The target, a response regulator receiver domain-containing protein from Cyclobacterium: MEKRIFDLGGKKLLIVDDDPVVRLLLKITLTSWKNTLFEVAADGAAALKRVATTGYDLILMDLQMPVLDGFETARAIRSGQVGISNQNIPIIAISADLSEGAKAKCLHLGIDEFLLKPLDTTTLYGSIQFQLGDRLRPGNLG

The starting design, a 76-residue minibinder: SYEAEKERLRKNFRRAMETNPPLTAKEAMALFRKYVFEELAVMGPAKFGGLSDEEIDRILDELGEEFEAREAAAAQ

Folding the sequences together gives this model.
Amino acid sequence: MEKRIFDLGGKKLLIVDDDPVVRLLLKITLTSWKNTLFEVAADGAAALKRVATTGYDLILMDLQMPVLDGFETARAIRSGQVGISNQNIPIIAISADLSEGAKAKCLHLGIDEFLLKPLDTTTLYGSIQFQLGDRLRPGNLG
Amino acid sequence: SYEAEKERLRKNFRRAMETNPPLTAKEAMALFRKYVFEELAVMGPAKFGGLSDEEIDRILDELGEEFEAREAAAAQ
């Protein structure tokens, strides 16, 4: 079988999704990656508490959640409510369906990319690398 | 019911395998079992069809054998 190396070089992600199945699948995927740290939150309010106390390099966030949805959560982060240093963390929205109205709202709130469920590991990795703004290529230093 | 929950877990495990092709069925089931029980501990049995830990563990054993057999057949 072809061996593929997914490696985020020590970056830390926050996964925000109220669906335990989605959280479970993402945890499995990210655990299989090299040098990849992550934590999870089951809703937007929990996510804001984690962002306030932990430096994350990127957030994977579901848009439709109870308590505090993904749009409200993005708004709170972008406003500096949970710290100016966190204001510009890249956010990738994940959704089962994404209307044009929802896409426009995401752009207004500074959500950086949208991925449709179900997520493909290669697509997810490429999108994360793109949003981090660095070329994360394990072993390409020689 | 047992069969309904088994089918739900089968669908989710199939998705885990499909999204993580570098993992063998055995490796994927080990992670799947770990995280299923983490969620069960937080959310309680009502969210898993009211099944006991033993029933869920049995379902996961059955699914693991099922997918390992498919993997072995595909490798021939």

The site lies mainly along a helical stretch of the target, where nonpolar Pro20, Val21, Leu24, Leu25 and Ile28 sit among positively charged Arg23 and Lys27 and polar Thr29, Thr31 and Ser32. Target Pro118, Leu119 and Thr121 form a neighboring edge. The binder meets this surface with its first two helices and the loop between them.

All structures and binding effects described here, however plausible, are computed rather than measured. Each variant is compared with the parent sequence, meaning the best design up to that point.

## Methionine at 19

What happens on changing threonine 19 to methionine in the binder's first helix? The variant is predicted to bind far more tightly and becomes the parent sequence. Met19 keeps the backbone hydrogen bond to target Thr121 and also rests against target Leu25. Its longer, flexible side chain probably covers nonpolar surface that threonine cannot reach.

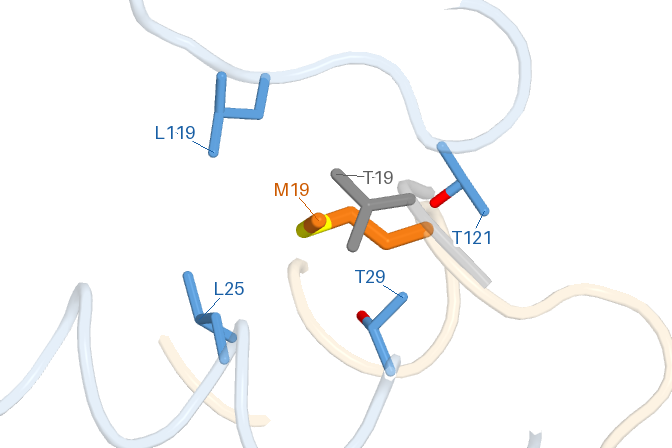
Threonine 19 (gray) to methionine (orange), with target Leu25, Thr29, Leu119 and Thr121 in blue. The close-ups each come from a single predicted structure, whose polar contacts are dashed; some don't hold up in repeat predictions, and the text doesn't count them.

## Isoleucine at 35

How does the second helix respond to changing tyrosine 35 to isoleucine? Predicted binding is weaker, so Tyr35 stays. Isoleucine still lies against target Leu24, Lys27 and Ile28, but loses both the packing and the hydrogen bond with target Thr31. Binder Arg15, Met19 and Asn20 also lose hydrogen bonds, although Met19 gains packing. The tyrosine may help seat the whole binder.

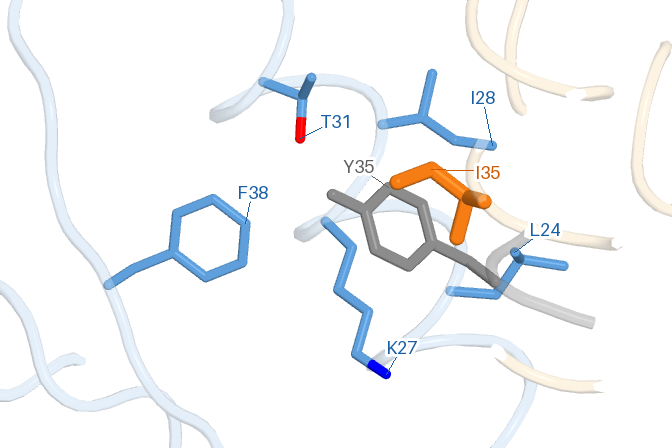
Tyrosine 35 to isoleucine, beside target Leu24, Lys27, Ile28 and Thr31.

## Positions 15, 36 and 47

What follows from changing arginine 15 to isoleucine, valine 36 to tyrosine and lysine 47 to tyrosine? The set is predicted to stabilize the complex, and all three are carried forward. Binder loop residues Tyr47 and Phe48 now settle against target Pro20. Ile15 keeps contact with target Leu25 but gives up the hydrogen bond to the target's Leu119 backbone, and Tyr36 only grazes target Leu24, where valine packs. Aromatic rings suit proline, so the loop may outweigh these losses, though its effect is not isolated.

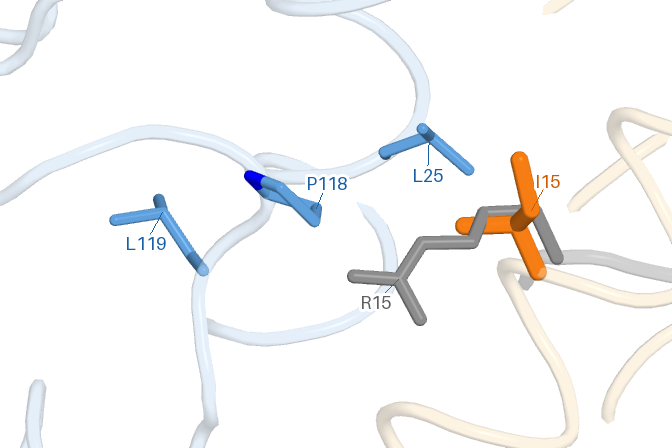
Arginine 15 to isoleucine, near target Leu25, Pro118 and Leu119.

## Positions 12, 21 and 38

How does a variant fare that takes asparagine 12 to phenylalanine, proline 21 to tyrosine and glutamate 38 to aspartate? It is far inferior by the score and is set aside. Phe12 maintains contact with target Val21, while binder Tyr21 and Pro22 meet target Met1 and Lys3, respectively. Asp38, however, loses the salt bridge to target Lys27. Aspartate has glutamate's charge with less reach, which is one possible cause.

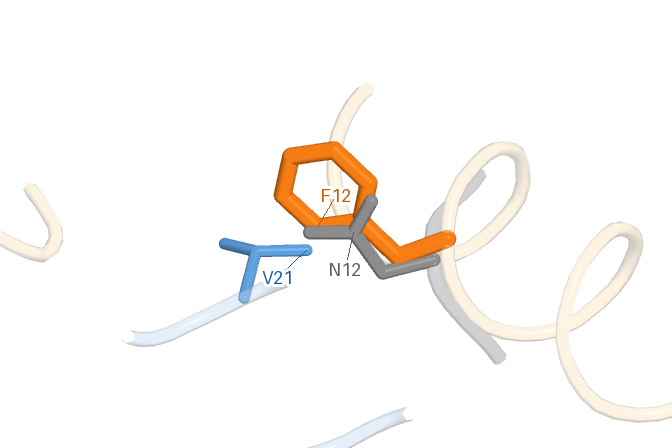
Asparagine 12 to phenylalanine, next to target Val21.

## Positions 15, 16 and 35

What comes of changing isoleucine 15 to leucine, alanine 16 to leucine and tyrosine 35 to phenylalanine? The variant is predicted to bind much more weakly, and the parent sequence stands. Leu15 adds contact with target Pro118, and Leu16 presses against target Leu25 and Ile28. Phe35, lacking a hydroxyl, cannot hydrogen bond to target Thr31 and also leaves target Lys27. Those losses or crowding by the leucines could be responsible.

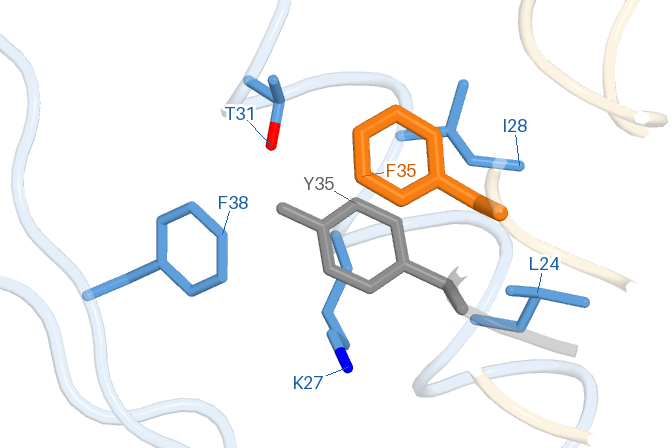
Tyrosine 35 to phenylalanine, with target Leu24, Lys27, Ile28 and Thr31.

## Positions 12, 35 and 38

What if the replacements are asparagine 12 to tryptophan, tyrosine 35 to threonine and glutamate 38 to tyrosine? The result is far inferior by the score and is dropped. The binder cannot be placed reliably, so its new contacts are unknown. Plausibly it misses the Tyr35 ring along the target helix and the Glu38 charge opposite target Lys27.

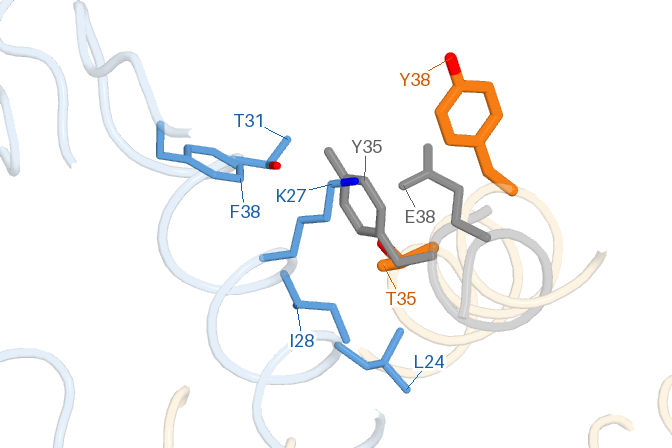
Tyrosine 35 to threonine and glutamate 38 to tyrosine, with target Leu24, Lys27, Ile28 and Thr31.

## Positions 32, 35 and 39

Where does changing phenylalanine 32 to tyrosine, tyrosine 35 to glutamine and glutamate 39 to aspartate lead? Predicted binding is much weaker, and none is kept. No trustworthy arrangement of the complex emerges. In the parent sequence, the two rings cover target Leu24 and Ile28 while Glu39 pairs with target Arg23 and Lys27, so added polarity and a shorter acid may both hurt.

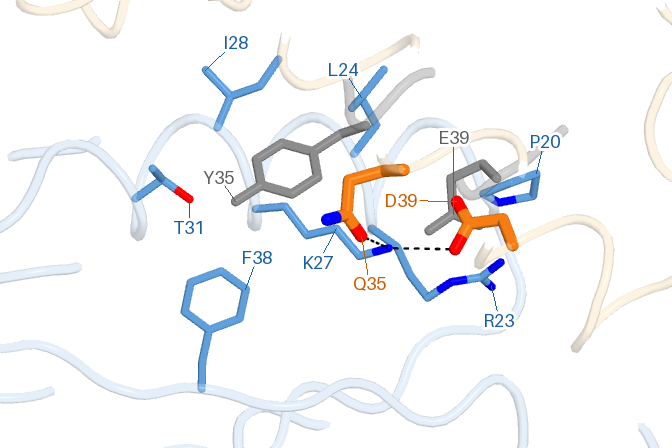
Tyrosine 35 to glutamine and glutamate 39 to aspartate, with target Arg23, Lys27, Ile28 and Thr31.

## Positions 12, 15 and 22

What is the effect of changing asparagine 12 to isoleucine, isoleucine 15 to arginine and proline 22 to histidine? This variant is superior by the score and becomes the parent sequence. Ile12 offers target Val21 a nonpolar partner, and Arg15 regains its hydrogen bond to the target's Leu119 backbone while lying against target Leu25. In the loop, where proline has no lasting contact, His22 touches and hydrogen bonds to target Ser32. Any of these could contribute.

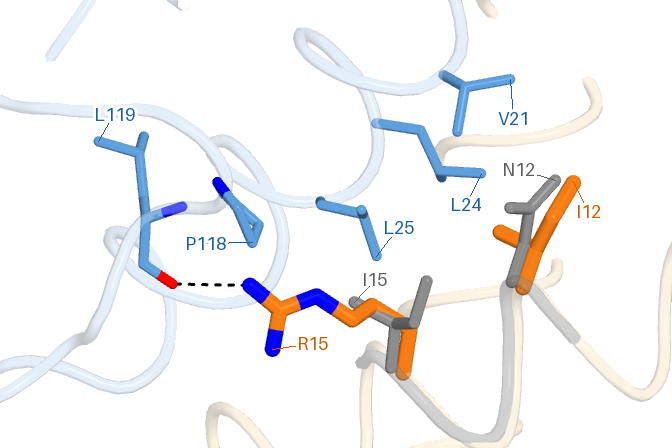
Asparagine 12 to isoleucine and isoleucine 15 to arginine, near target Val21, Leu25 and Leu119.

## Phenylalanine at 47

Does changing tyrosine 47 to phenylalanine matter? Predicted binding is about the same, and Tyr47 remains. Either ring rests on target Pro20, which suggests that the hydroxyl adds little here.

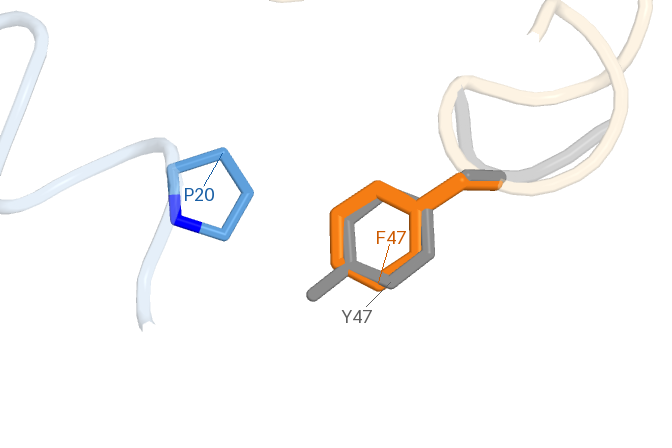
Tyrosine 47 to phenylalanine, beside target Pro20.

## Tryptophan at 32

What does changing phenylalanine 32 to tryptophan do in the second helix? It is predicted to destabilize the complex, so Phe32 stays. Both side chains meet target Leu24 and Ile28, and the contacts leave the difference unexplained. The larger ring may fit the space less comfortably.

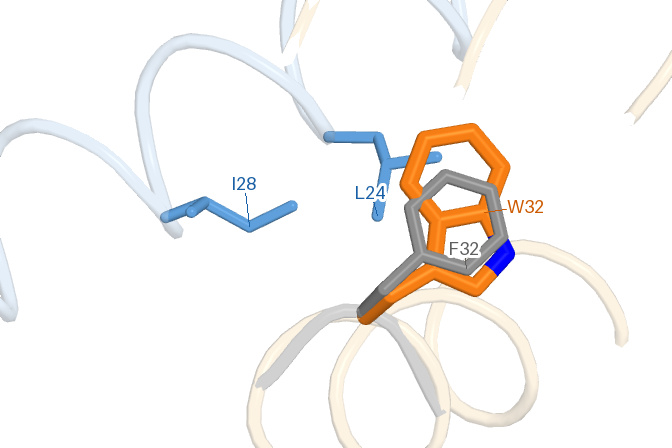
Phenylalanine 32 to tryptophan, with target Leu24 and Ile28.

## Tyrosine at 20

How does the loop after the first helix take a change of asparagine 20 to tyrosine? The variant is predicted to bind far more weakly, and Asn20 is retained. Asparagine hydrogen bonds to target Thr29 and Ser32. Tyrosine still bonds to Thr29 and reaches the target's Leu25 backbone and Ile28, but the Ser32 bond disappears and binder Arg15 comes off Leu25. The bulky ring probably disturbs a junction suited to a small amide.

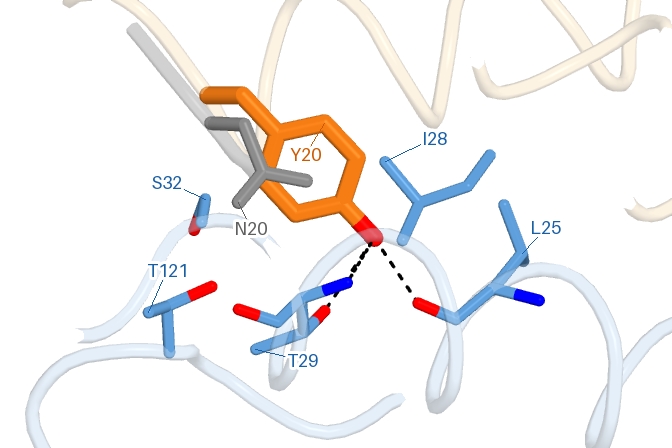
Asparagine 20 to tyrosine, among target Leu25, Ile28, Thr29 and Ser32.

## Positions 31, 35 and 39

What results from changing leucine 31 to asparagine, tyrosine 35 to leucine and glutamate 39 to aspartate? Together they are predicted to destabilize the complex greatly and are discarded. Asn31 only brushes target Ile28 and Thr31, Leu35 loses Thr31, and Asp39 keeps a salt bridge to target Lys27 but leaves target Arg23 and Pro20. Binder Glu38 loses its salt bridge too. The damage appears to be spread along the second helix.

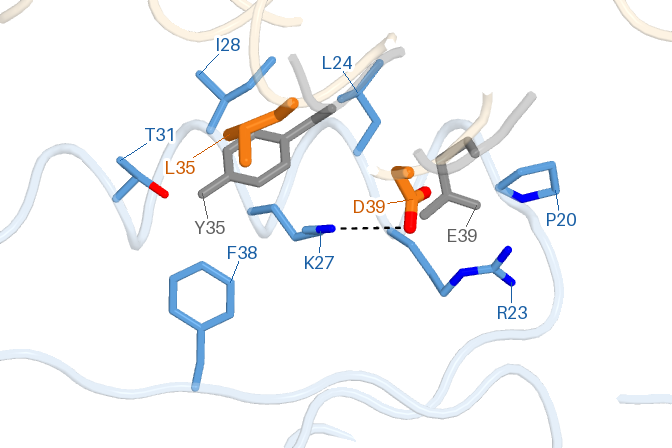
Tyrosine 35 to leucine and glutamate 39 to aspartate, with target Pro20, Arg23, Lys27 and Thr31.

## Tyrosine at 48

What about changing phenylalanine 48 to tyrosine? The two designs are about level by the score, and Phe48 stays. Tyr48 draws back from target Pro20 while binder Tyr36 closes onto target Leu24, so a small loss and gain may cancel.

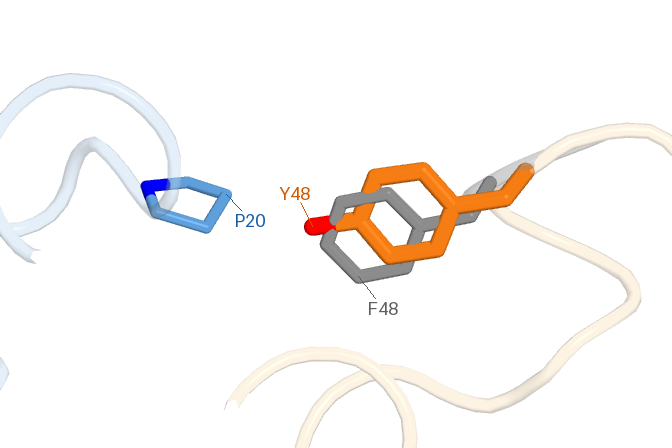
Phenylalanine 48 to tyrosine, near target Pro20.

## Positions 15, 48 and 63

How do arginine 15 to glutamine, phenylalanine 48 to leucine and leucine 63 to isoleucine act together? The variant is inferior by the score and is not kept. Gln15 holds target Leu25 but lacks the bond to the target's Leu119 backbone, Leu48 leaves target Pro20, and binder Met19 loses its bond to target Thr121. Position 63, in the third helix, has no lasting target contact either way, making the interface losses the likelier cause.

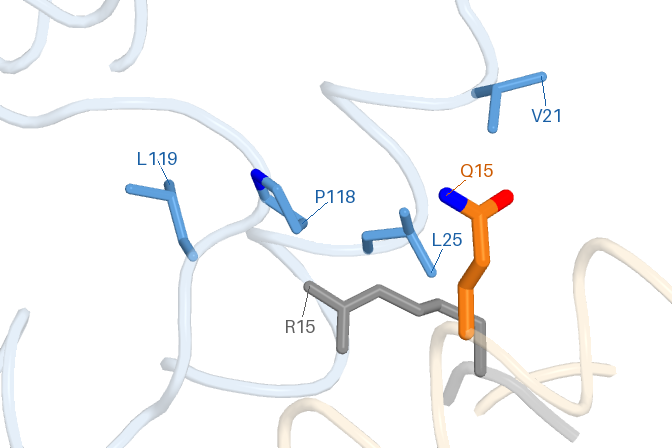
Arginine 15 to glutamine, with target Val21, Leu25, Pro118 and Leu119.

## Threonine at 22

What difference does changing histidine 22 to threonine make? Expected binding is essentially unchanged, and His22 remains. Threonine trades the hydrogen bond and packing at target Ser32 for contact with target Lys3, so the histidine's bond seems replaceable.

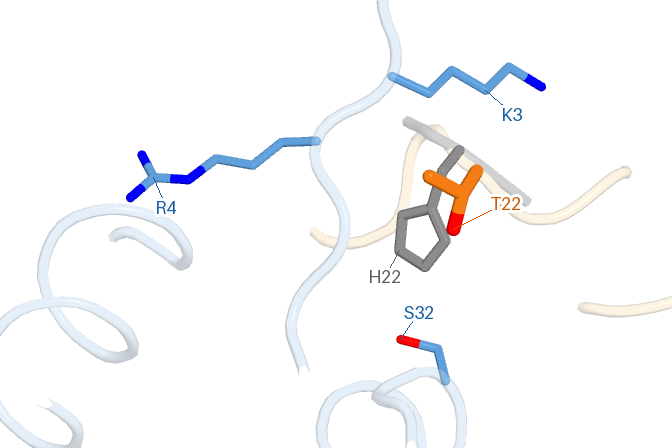
Histidine 22 to threonine, near target Lys3, Arg4 and Ser32.

## Positions 8, 23 and 35

What happens with arginine 8 to lysine, leucine 23 to alanine and tyrosine 35 to tryptophan? Much weaker binding is predicted, and the parent sequence stands. Trp35 still hydrogen bonds to target Thr31, but its packing shifts from that residue to target Phe38. Lys8 loses a faint contact with target Val21, and binder Ala23 and His22 both part from target Ser32. A loosened loop, an oversized ring or both may be to blame.

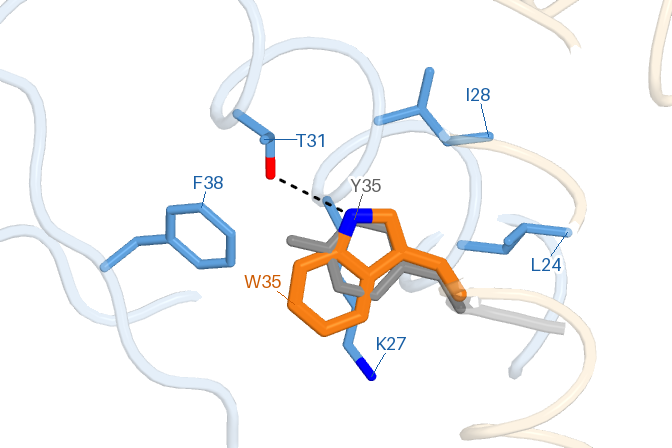
Tyrosine 35 to tryptophan, beside target Lys27, Ile28, Thr31 and Phe38.

## Positions 38, 39 and 48

How does the design respond to glutamate 38 to phenylalanine, glutamate 39 to arginine and phenylalanine 48 to arginine? It is far inferior by the score, and none is adopted. The salt bridges to target Arg23 and Lys27 vanish. Arg39 still touches target Pro20, but binder Met43 and Arg48 do not. Putting positive charge opposite a positive patch probably adds repulsion to the lost attraction.

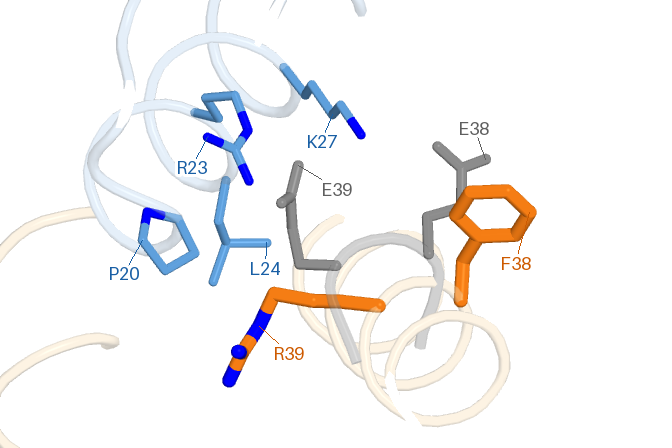
Glutamate 39 to arginine and glutamate 38 to phenylalanine, with target Pro20, Arg23, Leu24 and Lys27.

## Valine at 47

What follows from changing tyrosine 47 to valine? The predicted stability of the complex hardly moves, and Tyr47 stays. Valine falls short of target Pro20, while binder Tyr36 gains contact with target Leu24. Either that compensates, or the ring at 47 contributes little.

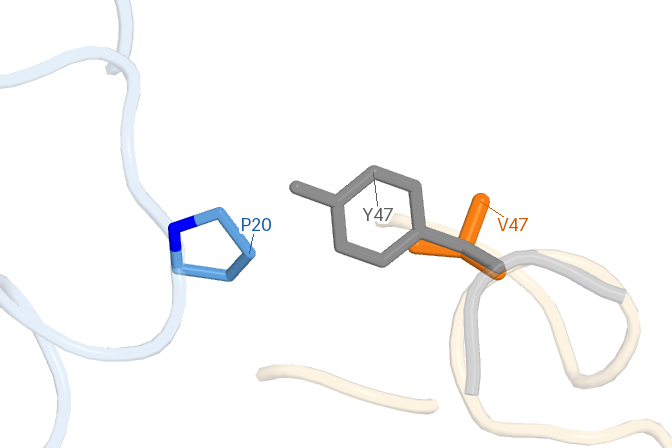
Tyrosine 47 to valine, near target Pro20.

## Asparagine at 50

What does changing glycine 50 to asparagine do? The variant is comparable by the score, and Gly50 remains. Neither residue steadily engages the target, and the loop apparently has room for a side chain.

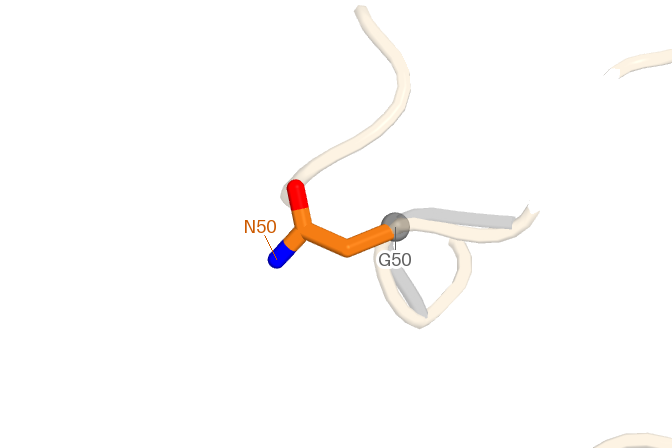
Glycine 50 to asparagine, with no target residue close enough to show.

## What the predictions favor

The best design overall carries Ile12, Met19, His22, Tyr36 and Tyr47, with Arg15 as at the start, and is predicted to bind far more tightly than the starting design.

Its sequence: SYEAEKERLRKIFRRAMEMNPHLTAKEAMALFRKYYFEELAVMGPAYFGGLSDEEIDRILDELGEEFEAREAAAAQ

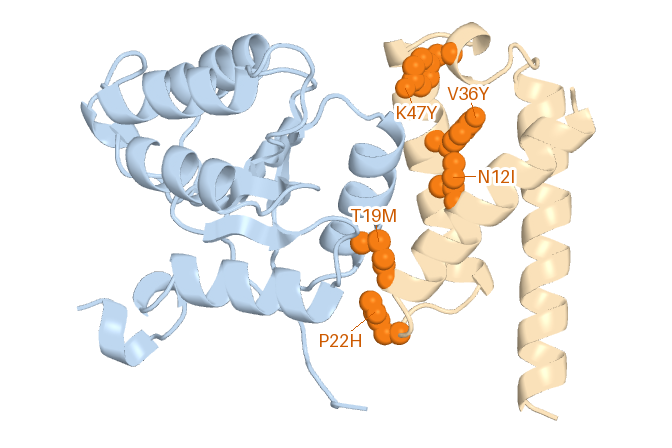
The final complex, with the target pale blue, the binder pale orange and side chains that differ from the start as orange spheres.

On the binder's first helix, the predictions favor nonpolar cover for target Val21 and Leu25. Met19 has the clearest support, as the only replacement that improves predicted binding on its own. Ile12 and Arg15, which also bonds to the target's Leu119 backbone, are supported as part of a group. The following loop prefers compact, polar Asn20 beside target Thr29 and Ser32, and the best design keeps Leu23 against that serine.

On the second helix, they favor Leu31, Phe32 and Tyr35 around target Ile28, with the tyrosine hydroxyl reaching target Thr31. Every variant that replaces Tyr35 is inferior by the score, though only isoleucine is tested alone. Long acidic side chains at binder positions 38 and 39 suit target Lys27 and Arg23. Binder Met43, Tyr47 and Phe48 cover target Pro20, but positions 47 and 48, like 22 and 50, tolerate the single replacements tried.

The predictions argue against extra bulk at binder positions 20 and 32 and against giving up Tyr35. On the evidence of combined replacements, they also disfavor shortening the two glutamates or removing their negative charge.